A nanobody against a Pseudomonadota aldehyde-activating protein

The target was an aldehyde-activating protein from Pseudomonadota, possibly a single domain of it.

Target sequence: MNVTGGCLCKAVRFEIAAAPITARTCWCRLCQYVGAGSATVNVVFPKSAAKVTGSSAVYRCIADSGAHMNRSFCATCGTHLFSEAEERPHLLIVRAGTLDDPEIGKPEMTIWTKTAPSWACFDPALPQHEGPAPPAK

Starting nanobody, numbered sequentially along the chain: EVQLQASGGGLVQPGGSLRLSCAASGIDISRSIMSWYRQAPGKQREVVATIYNTGYISYQDSVEGRFTISRDMAKNTVYLQMNSLKPEDTAVYFCNADDFRDDFGLYWGQGTQVTVSS

Backbone model:
Amino acid sequence: MNVTGGCLCKAVRFEIAAAPITARTCWCRLCQYVGAGSATVNVVFPKSAAKVTGSSAVYRCIADSGAHMNRSFCATCGTHLFSEAEERPHLLIVRAGTLDDPEIGKPEMTIWTKTAPSWACFDPALPQHEGPAPPAK
Amino acid sequence: EVQLQASGGGLVQPGGSLRLSCAASGIDISRSIMSWYRQAPGKQREVVATIYNTGYISYQDSVEGRFTISRDMAKNTVYLQMNSLKPEDTAVYFCNADDFRDDFGLYWGQGTQVTVSS
Repeated sequence: MNVTGGCLCKAVRFEIAAAPITARTCWCRLCQYVGAGSATVNVVFPKSAAKVTGSSAVYRCIADSGAHMNRSFCATCGTHLFSEAEERPHLLIVRAGTLDDPEIGKPEMTIWTKTAPSWACFDPALPQHEGPAPPAK
Repeated sequence: EVQLQASGGGLVQPGGSLRLSCAASGIDISRSIMSWYRQAPGKQREVVATIYNTGYISYQDSVEGRFTISRDMAKNTVYLQMNSLKPEDTAVYFCNADDFRDDFGLYWGQGTQVTVSS
């Protein structure tokens, strides 16, 4: 599978030679800052399958988990593209809106619903979690 | 609780082979991303091999063709077969499990020492 995408102005482009591992709609407050009044749909890929051309700006922050997050966006057009945890170098998280075919980013669940605003709408056919998804057993 | 028990390290001559094992409990490796990391003295810990829940596999360039990661779902165990070992492979090797659906879902095993010397 060859997934393609990039920022609005095309200064940053990517190709990913793997299917997504998972995709989730996240309503945490940090994702709301990125989503401009909505959640972010975050699509997870193997990092080693991705090739990125062009340079993005990076905002570094510490997640509530203590993870060192690098959030990449295009400095020219402002499109948010990626996030990466330094603790999870095997993963690349891609914003679904940057995919050339957005259907690839169809989410499997909605997380952090407890911080969603009262006017948010959720897909009732998908599992919902007030916080993070439960641990695997 | 999640436990990862790494074993199989040792002292080996260059060109030799070792097989590392990581027995997991409290986590289903078939639903997780499993990795081997290594840390040489004075160096940062680095990922060596990863097997994703989907079966996708990636290797660090320096070990590709020499190392093989695999899983035994029935034993809930991950392996690293290390062939054609070189002195630069000398490190403590760690098993890592990532329940990637959970922000707190990273788990580490204790390391096992691999020493490659003539």

All structures and binding effects here are model predictions, and experiments might show something different.

The first variant changed L to R at position 106 in the binder's CDR3, and predicted binding was weaker. The leucine had packed against target E87 and R88. Arginine still reached both, but brought its positive charge close to that of R88. Repulsion probably outweighed any benefit from the neighbouring glutamate, and the starting design remained the running best.

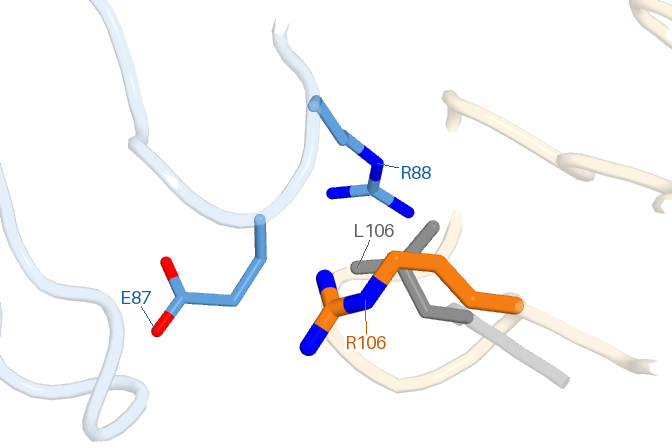
L to R at position 106 beside target E87 and R88, with the old side chain in gray, the new one in orange and target residues in blue. Here and below, any dashes link polar atoms that lie close in one sampled model; the description keeps to bonds found in a majority of the models.

Two CDR3 changes came together, F to W at position 100 and D to L at position 103, and computed binding went down. Tryptophan lay against target I21 and T22, as phenylalanine had. Leucine settled against target S65, which the aspartate had only grazed, while binder D99 lost its packing with target P135. This variant could not show how the cost was divided, and neither change was kept.

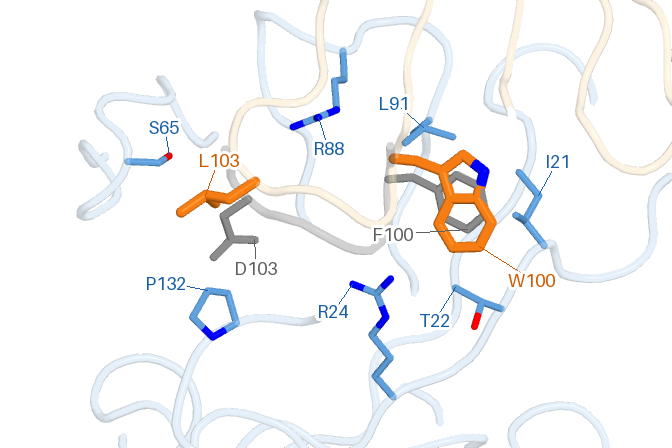
F to W at position 100 and D to L at position 103, with target I21, T22, R24, S65 and R88.

With D to P at position 103 alone, the modelled interface improved. The aspartate had made only glancing contact with target R24, S65, R88 and W112. Proline packed against target P132, and its backbone accepted a hydrogen bond from target R88. Because the proline ring restricts the backbone, it may also have held CDR3 in a suitable shape. This variant became the running best.

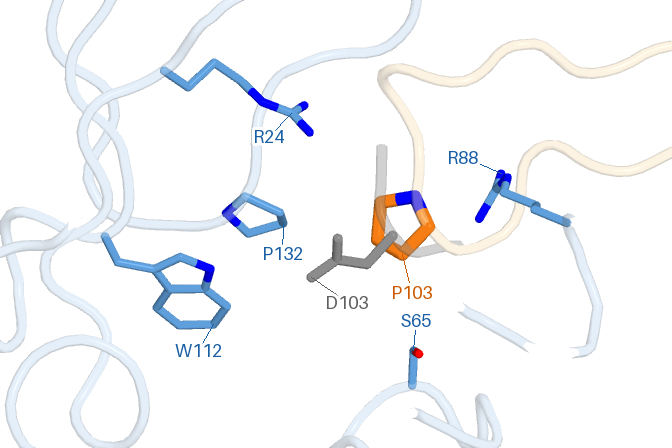
D to P at position 103, with target R24, S65, R88, W112 and P132.

F to Y at position 104, the next residue in CDR3, was predicted to be neutral. Both rings rested on target S65, and the added hydroxyl made no new hydrogen bond to the target. The running best kept its phenylalanine.

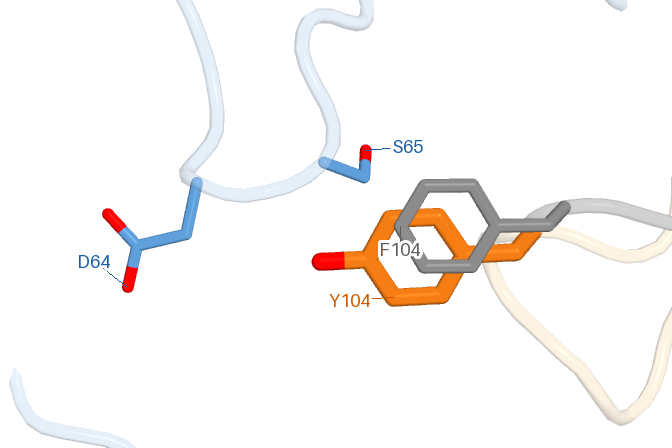
F to Y at position 104, with target D64 and S65.

Changing D to S at position 99 of CDR3 gave what was expected to be a weaker binder. The aspartate had packed against target P135 and A136 and hydrogen-bonded to the backbone of A136, whereas the shorter serine only brushed A136. Further along the loop, binder P103 lost its hydrogen bond to target R88, and binder F104 left target S65. Although binder R101 picked up some packing, the aspartate seemed to anchor the wider loop, and it was retained.

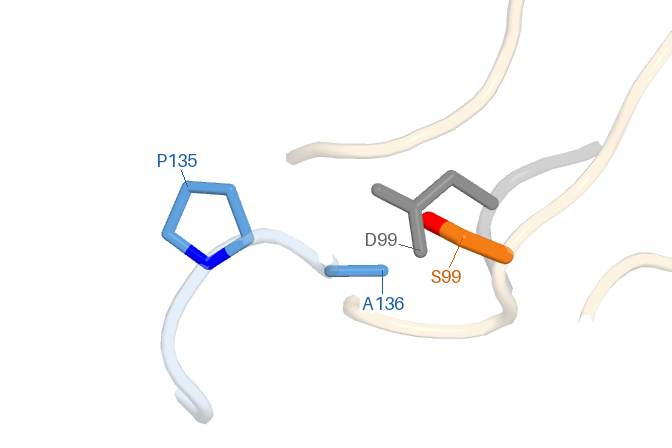
D to S at position 99, with target P135 and A136.

I to V at position 33 in CDR1 was combined with F to Y at position 104, and predicted binding was stronger. Valine packed against target H90 as isoleucine had, tyrosine stayed on target S65, and binder T54 gained contact with target I21. Since the tyrosine had made no difference alone, the gain pointed to the valine, by itself or as part of the pair. Removing a methyl group may have let neighbouring CDR2 settle closer. Both changes entered the running best.

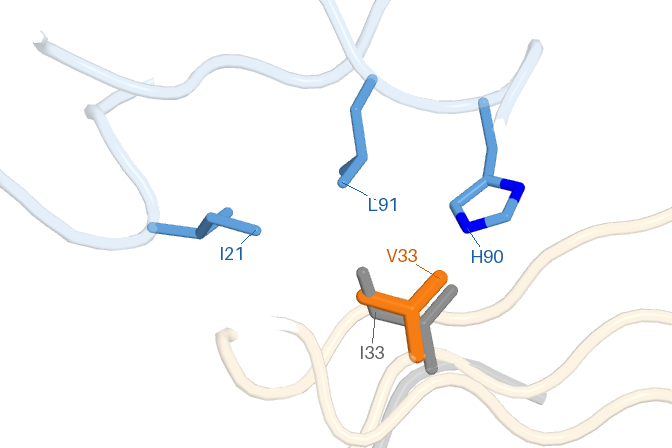
I to V at position 33, with target I21, H90 and L91.

When F to W at position 100 was made on its own, computed binding went down sharply. The indole touched the same target residues as the phenyl ring, I21 and T22, and binder R101 even gained packing with target A133 and A136. The contacts therefore did not explain the loss, though the larger ring may have fitted the site poorly. Phenylalanine stayed.

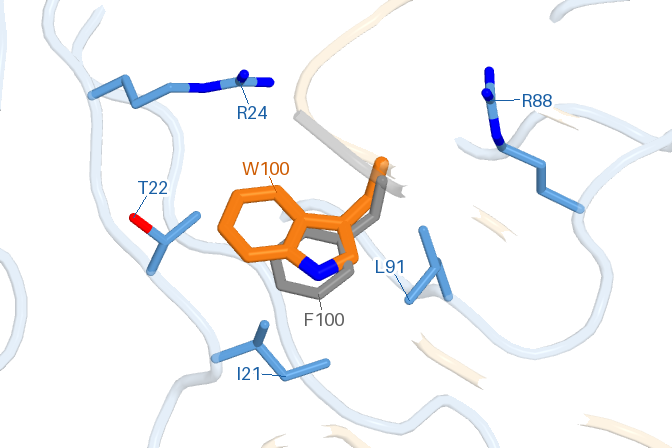
F to W at position 100, with target I21, T22, R24, R88 and L91.

Y to I at position 52 in CDR2, together with D to N at position 102 in CDR3, was predicted to be strongly deleterious. The tyrosine had spanned target I21, P46 and H90 and hydrogen-bonded to the backbone of H90. Isoleucine, shorter and without a hydroxyl, reached only I21. Asparagine preserved the backbone hydrogen bond from position 102 to target R88 and added packing with target P135. The visible damage was thus around position 52, although the pairing left the cause unproven. Both changes were dropped.

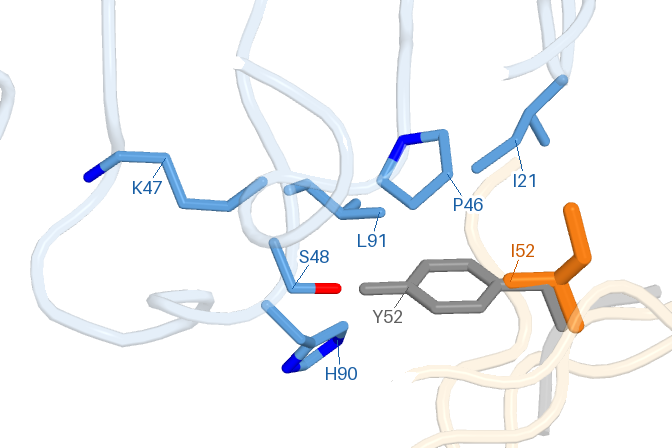
Y to I at position 52, with target I21, P46, H90 and L91.

Predicted binding was also much weaker with Y to W at position 52 and D to S at position 102. Tryptophan covered target I21, P46 and H90 but lacked the hydrogen bond to the H90 backbone, and binder T54 and Y56 lost contact with target I21 and A49, respectively. Serine kept the backbone bond to target R88, bonded to the backbone of target A133 and packed against target P134 and P135. Those additions did not rescue the pair, suggesting that aromatic bulk alone could not replace the tyrosine. The running best was unchanged.

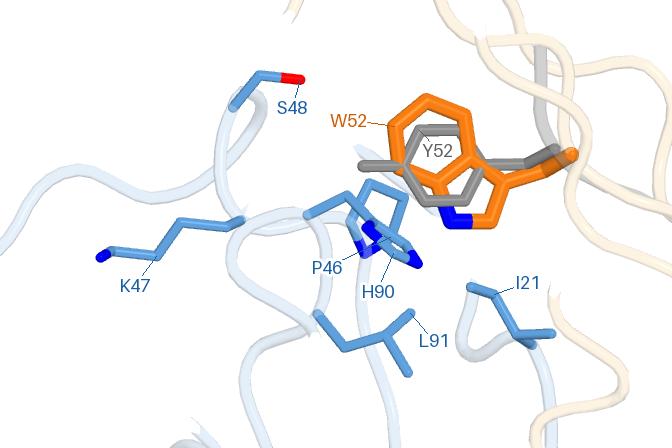
Y to W at position 52, with target I21, P46, H90 and L91.

Y to T at position 104 left computed binding about where it was. Threonine gave up the ring's packing against target S65 and made only slight contact with target R88, while binder D99 gained packing with target P135. The contact with S65 evidently counted for little, or was easily offset. The running best retained tyrosine.

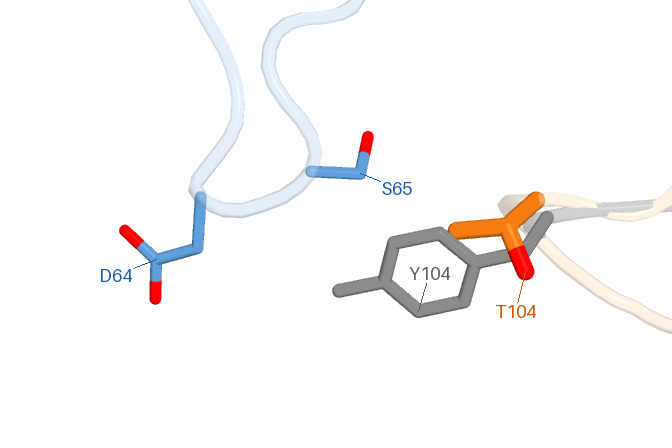
Y to T at position 104, with target D64 and S65.

After D to F at position 98 in CDR3, the modelled interface deteriorated severely. The aspartate had packed against target R88 and H90, forming a salt bridge with the arginine and a hydrogen bond with the histidine. A bulky, uncharged phenyl ring could supply neither polar interaction. The variant could not be placed reliably on the target, so its contacts were unknown, and it was discarded.

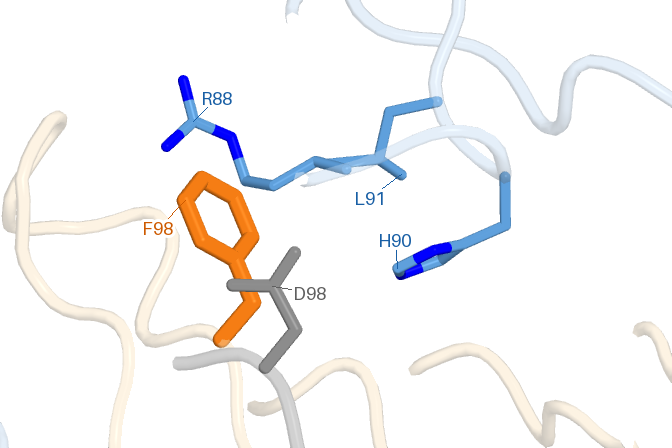
D to F at position 98, with target R88, H90 and L91.

The change of Y to T at position 56 in CDR2 was predicted to be deleterious. Tyrosine had lain across target A18, P46 and A49, whereas threonine scarcely reached P46. These small, nonpolar side chains form a surface suited to a broad ring, and leaving it uncovered was the likely cost. Tyrosine was kept.

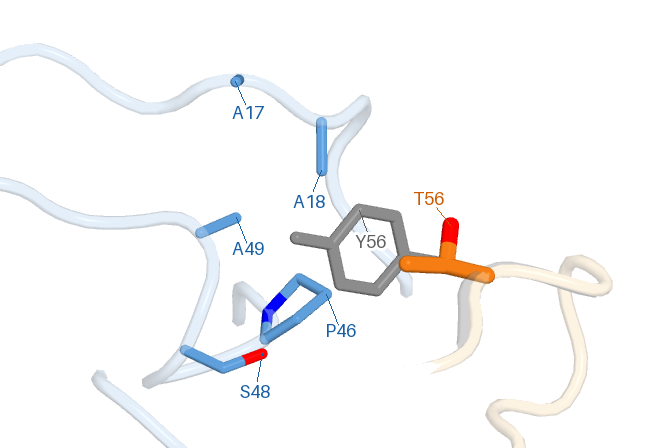
Y to T at position 56, with target A18, P46 and A49.

A variant with Y to L at position 52 and L to G at position 106 was expected to be a far weaker binder. Leucine at 52 could not reproduce the tyrosine's hydrogen bond to target H90, and glycine at 106 had no side chain to lay against target E87 and R88. No dependable binding arrangement emerged, and either change could have been responsible. Neither was carried forward.

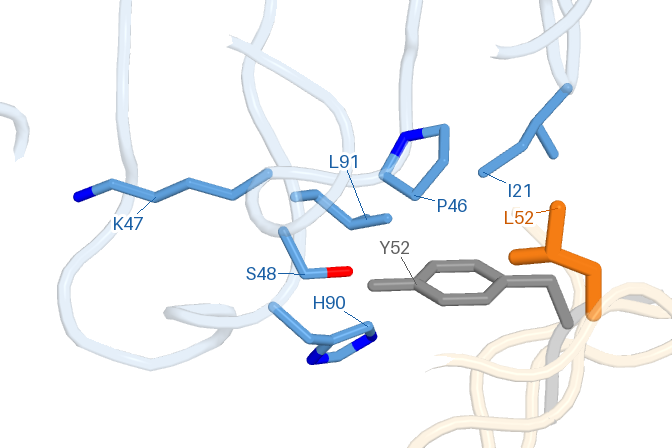
Y to L at position 52, with target I21, P46, H90 and L91.

Computed binding went down steeply with D to E at position 98. Glutamate kept the salt bridge to target R88 but lost the packing against R88 and H90, along with the hydrogen bond to H90. The binder shifted on the target, gaining some contacts elsewhere while binder R31, V33 and T54 came away from target A136, H90 and I21, respectively. Charge alone was apparently insufficient, since one extra methylene disturbed the whole arrangement. Aspartate remained.

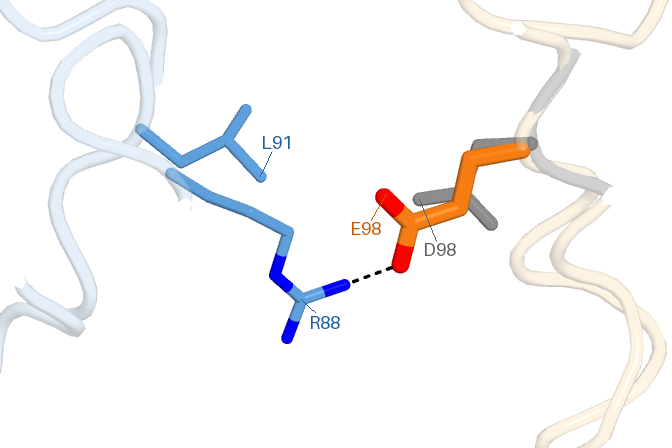
D to E at position 98, with the old binder laid onto the new pose and target R88 and L91 drawn.

Y to E at position 52, made alone, caused a large deterioration of the modelled interface. Glutamate removed the ring that had packed against target I21, P46 and H90 and offered a negative charge to a largely nonpolar site. It also could not donate a hydrogen bond as the hydroxyl could. The variant's position on the target was uncertain, and the running best stood.

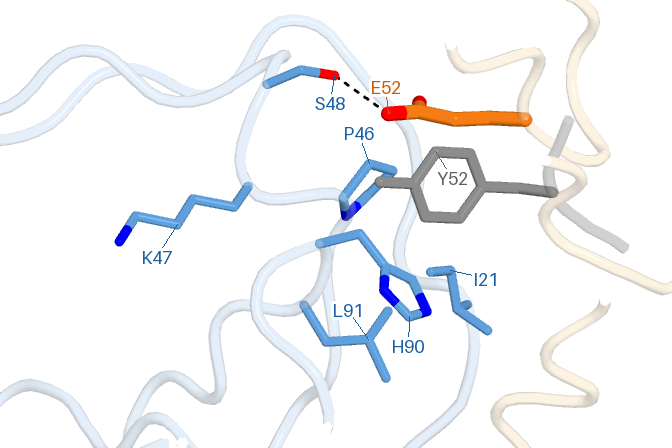
Y to E at position 52, with target I21, P46, H90 and L91.

R to N at position 101 in CDR3 was predicted to be beneficial. Arginine had formed a salt bridge with target E108 and a hydrogen bond from its own backbone to target R24. Asparagine gave up the salt bridge, but hydrogen-bonded to R24 and packed against target A133. A compact, neutral amide may have suited the positively charged R24 better than a second arginine did, and salt bridges exposed to water often contribute little. This variant became the running best.

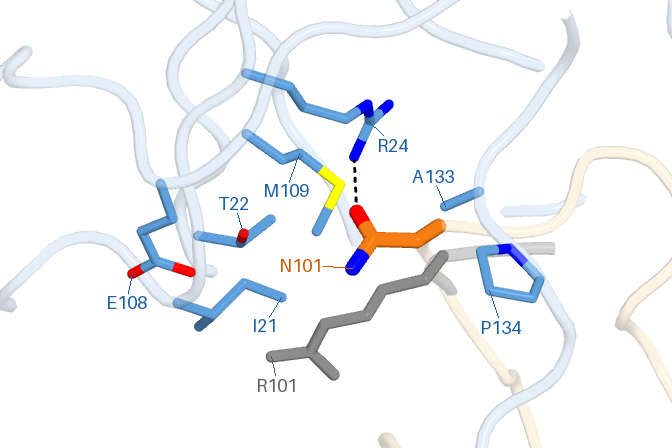
R to N at position 101, with target R24, E108 and A133.

With T to K at position 50 and Y to F at position 52, both in CDR2, predicted binding was much weaker. The threonine had made no consistent contact with the target, and lysine put a long, charged side chain in its place. Phenylalanine kept the ring at 52 but lacked the hydroxyl for bonding to the backbone of target H90. The complex could not be modelled with confidence, and the loss could not be assigned to the hydroxyl alone. Both changes were set aside.

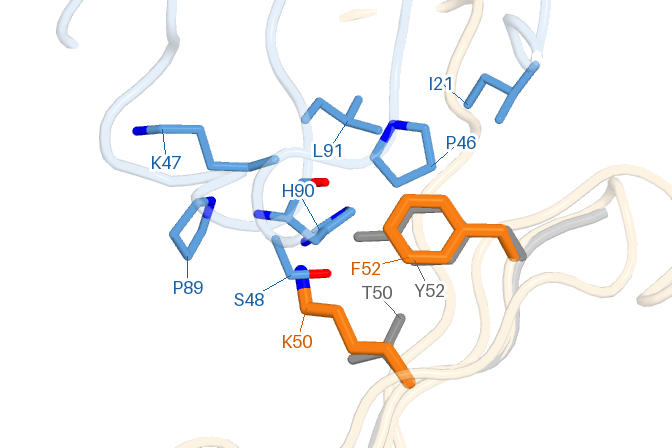
Y to F at position 52 and T to K at position 50, laid onto the earlier design's pose, with target I21, P46, P89 and H90.

F to Y at position 100 made computed binding go down. Tyrosine still packed against target I21 and T22, but binder N53 lost its hydrogen bond to the I21 backbone, and binder T54 lost its packing with that residue. As with tryptophan, a larger and more polar ring seemed to fit less well, here perhaps by nudging CDR2 away. Phenylalanine was retained.

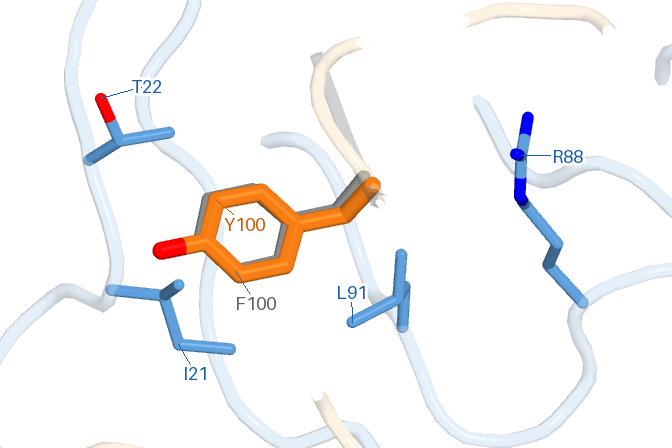
F to Y at position 100, with target I21, T22, R88 and L91.

The best design overall carried I to V at position 33, R to N at position 101, D to P at position 103 and F to Y at position 104. Its interface was modelled with confidence, and it was expected to be a far stronger binder than the starting nanobody.

Final sequence: EVQLQASGGGLVQPGGSLRLSCAASGIDISRSVMSWYRQAPGKQREVVATIYNTGYISYQDSVEGRFTISRDMAKNTVYLQMNSLKPEDTAVYFCNADDFNDPYGLYWGQGTQVTVSS

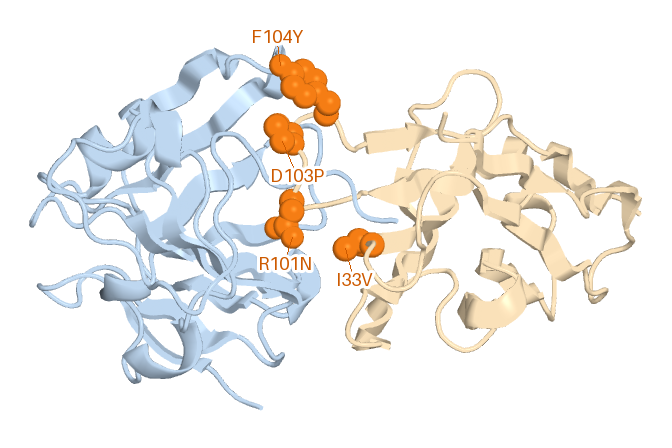
The whole final complex, with the target in pale blue, the binder in pale orange and the side chains that differ from the start as orange spheres.

For this target, the predictions favored an interface built around binder D98 and Y52, which both engaged target H90. Position 98 called for a short acid that could also pair with target R88. Position 52 called for a ring across target I21 and P46 with a hydroxyl for the H90 backbone, and every variant lacking that tyrosine fared far worse, though most carried a second change. Around this core, the predictions preferred binder F100 on target I21 and T22, binder Y56 over target A18, P46 and A49, and binder D99 at the backbone of target A136.

The predicted gains came with compact side chains: proline at binder position 103 against target P132, a neutral amide at 101 beside target R24 and, probably, valine at 33 against target H90. Binder position 104 tolerated phenylalanine, tyrosine or threonine. The predictions argued against lengthening the acid at 98, enlarging the ring at 100, shortening the side chains at 56 or 99, and replacing the leucine at 106 with a positive charge next to target R88.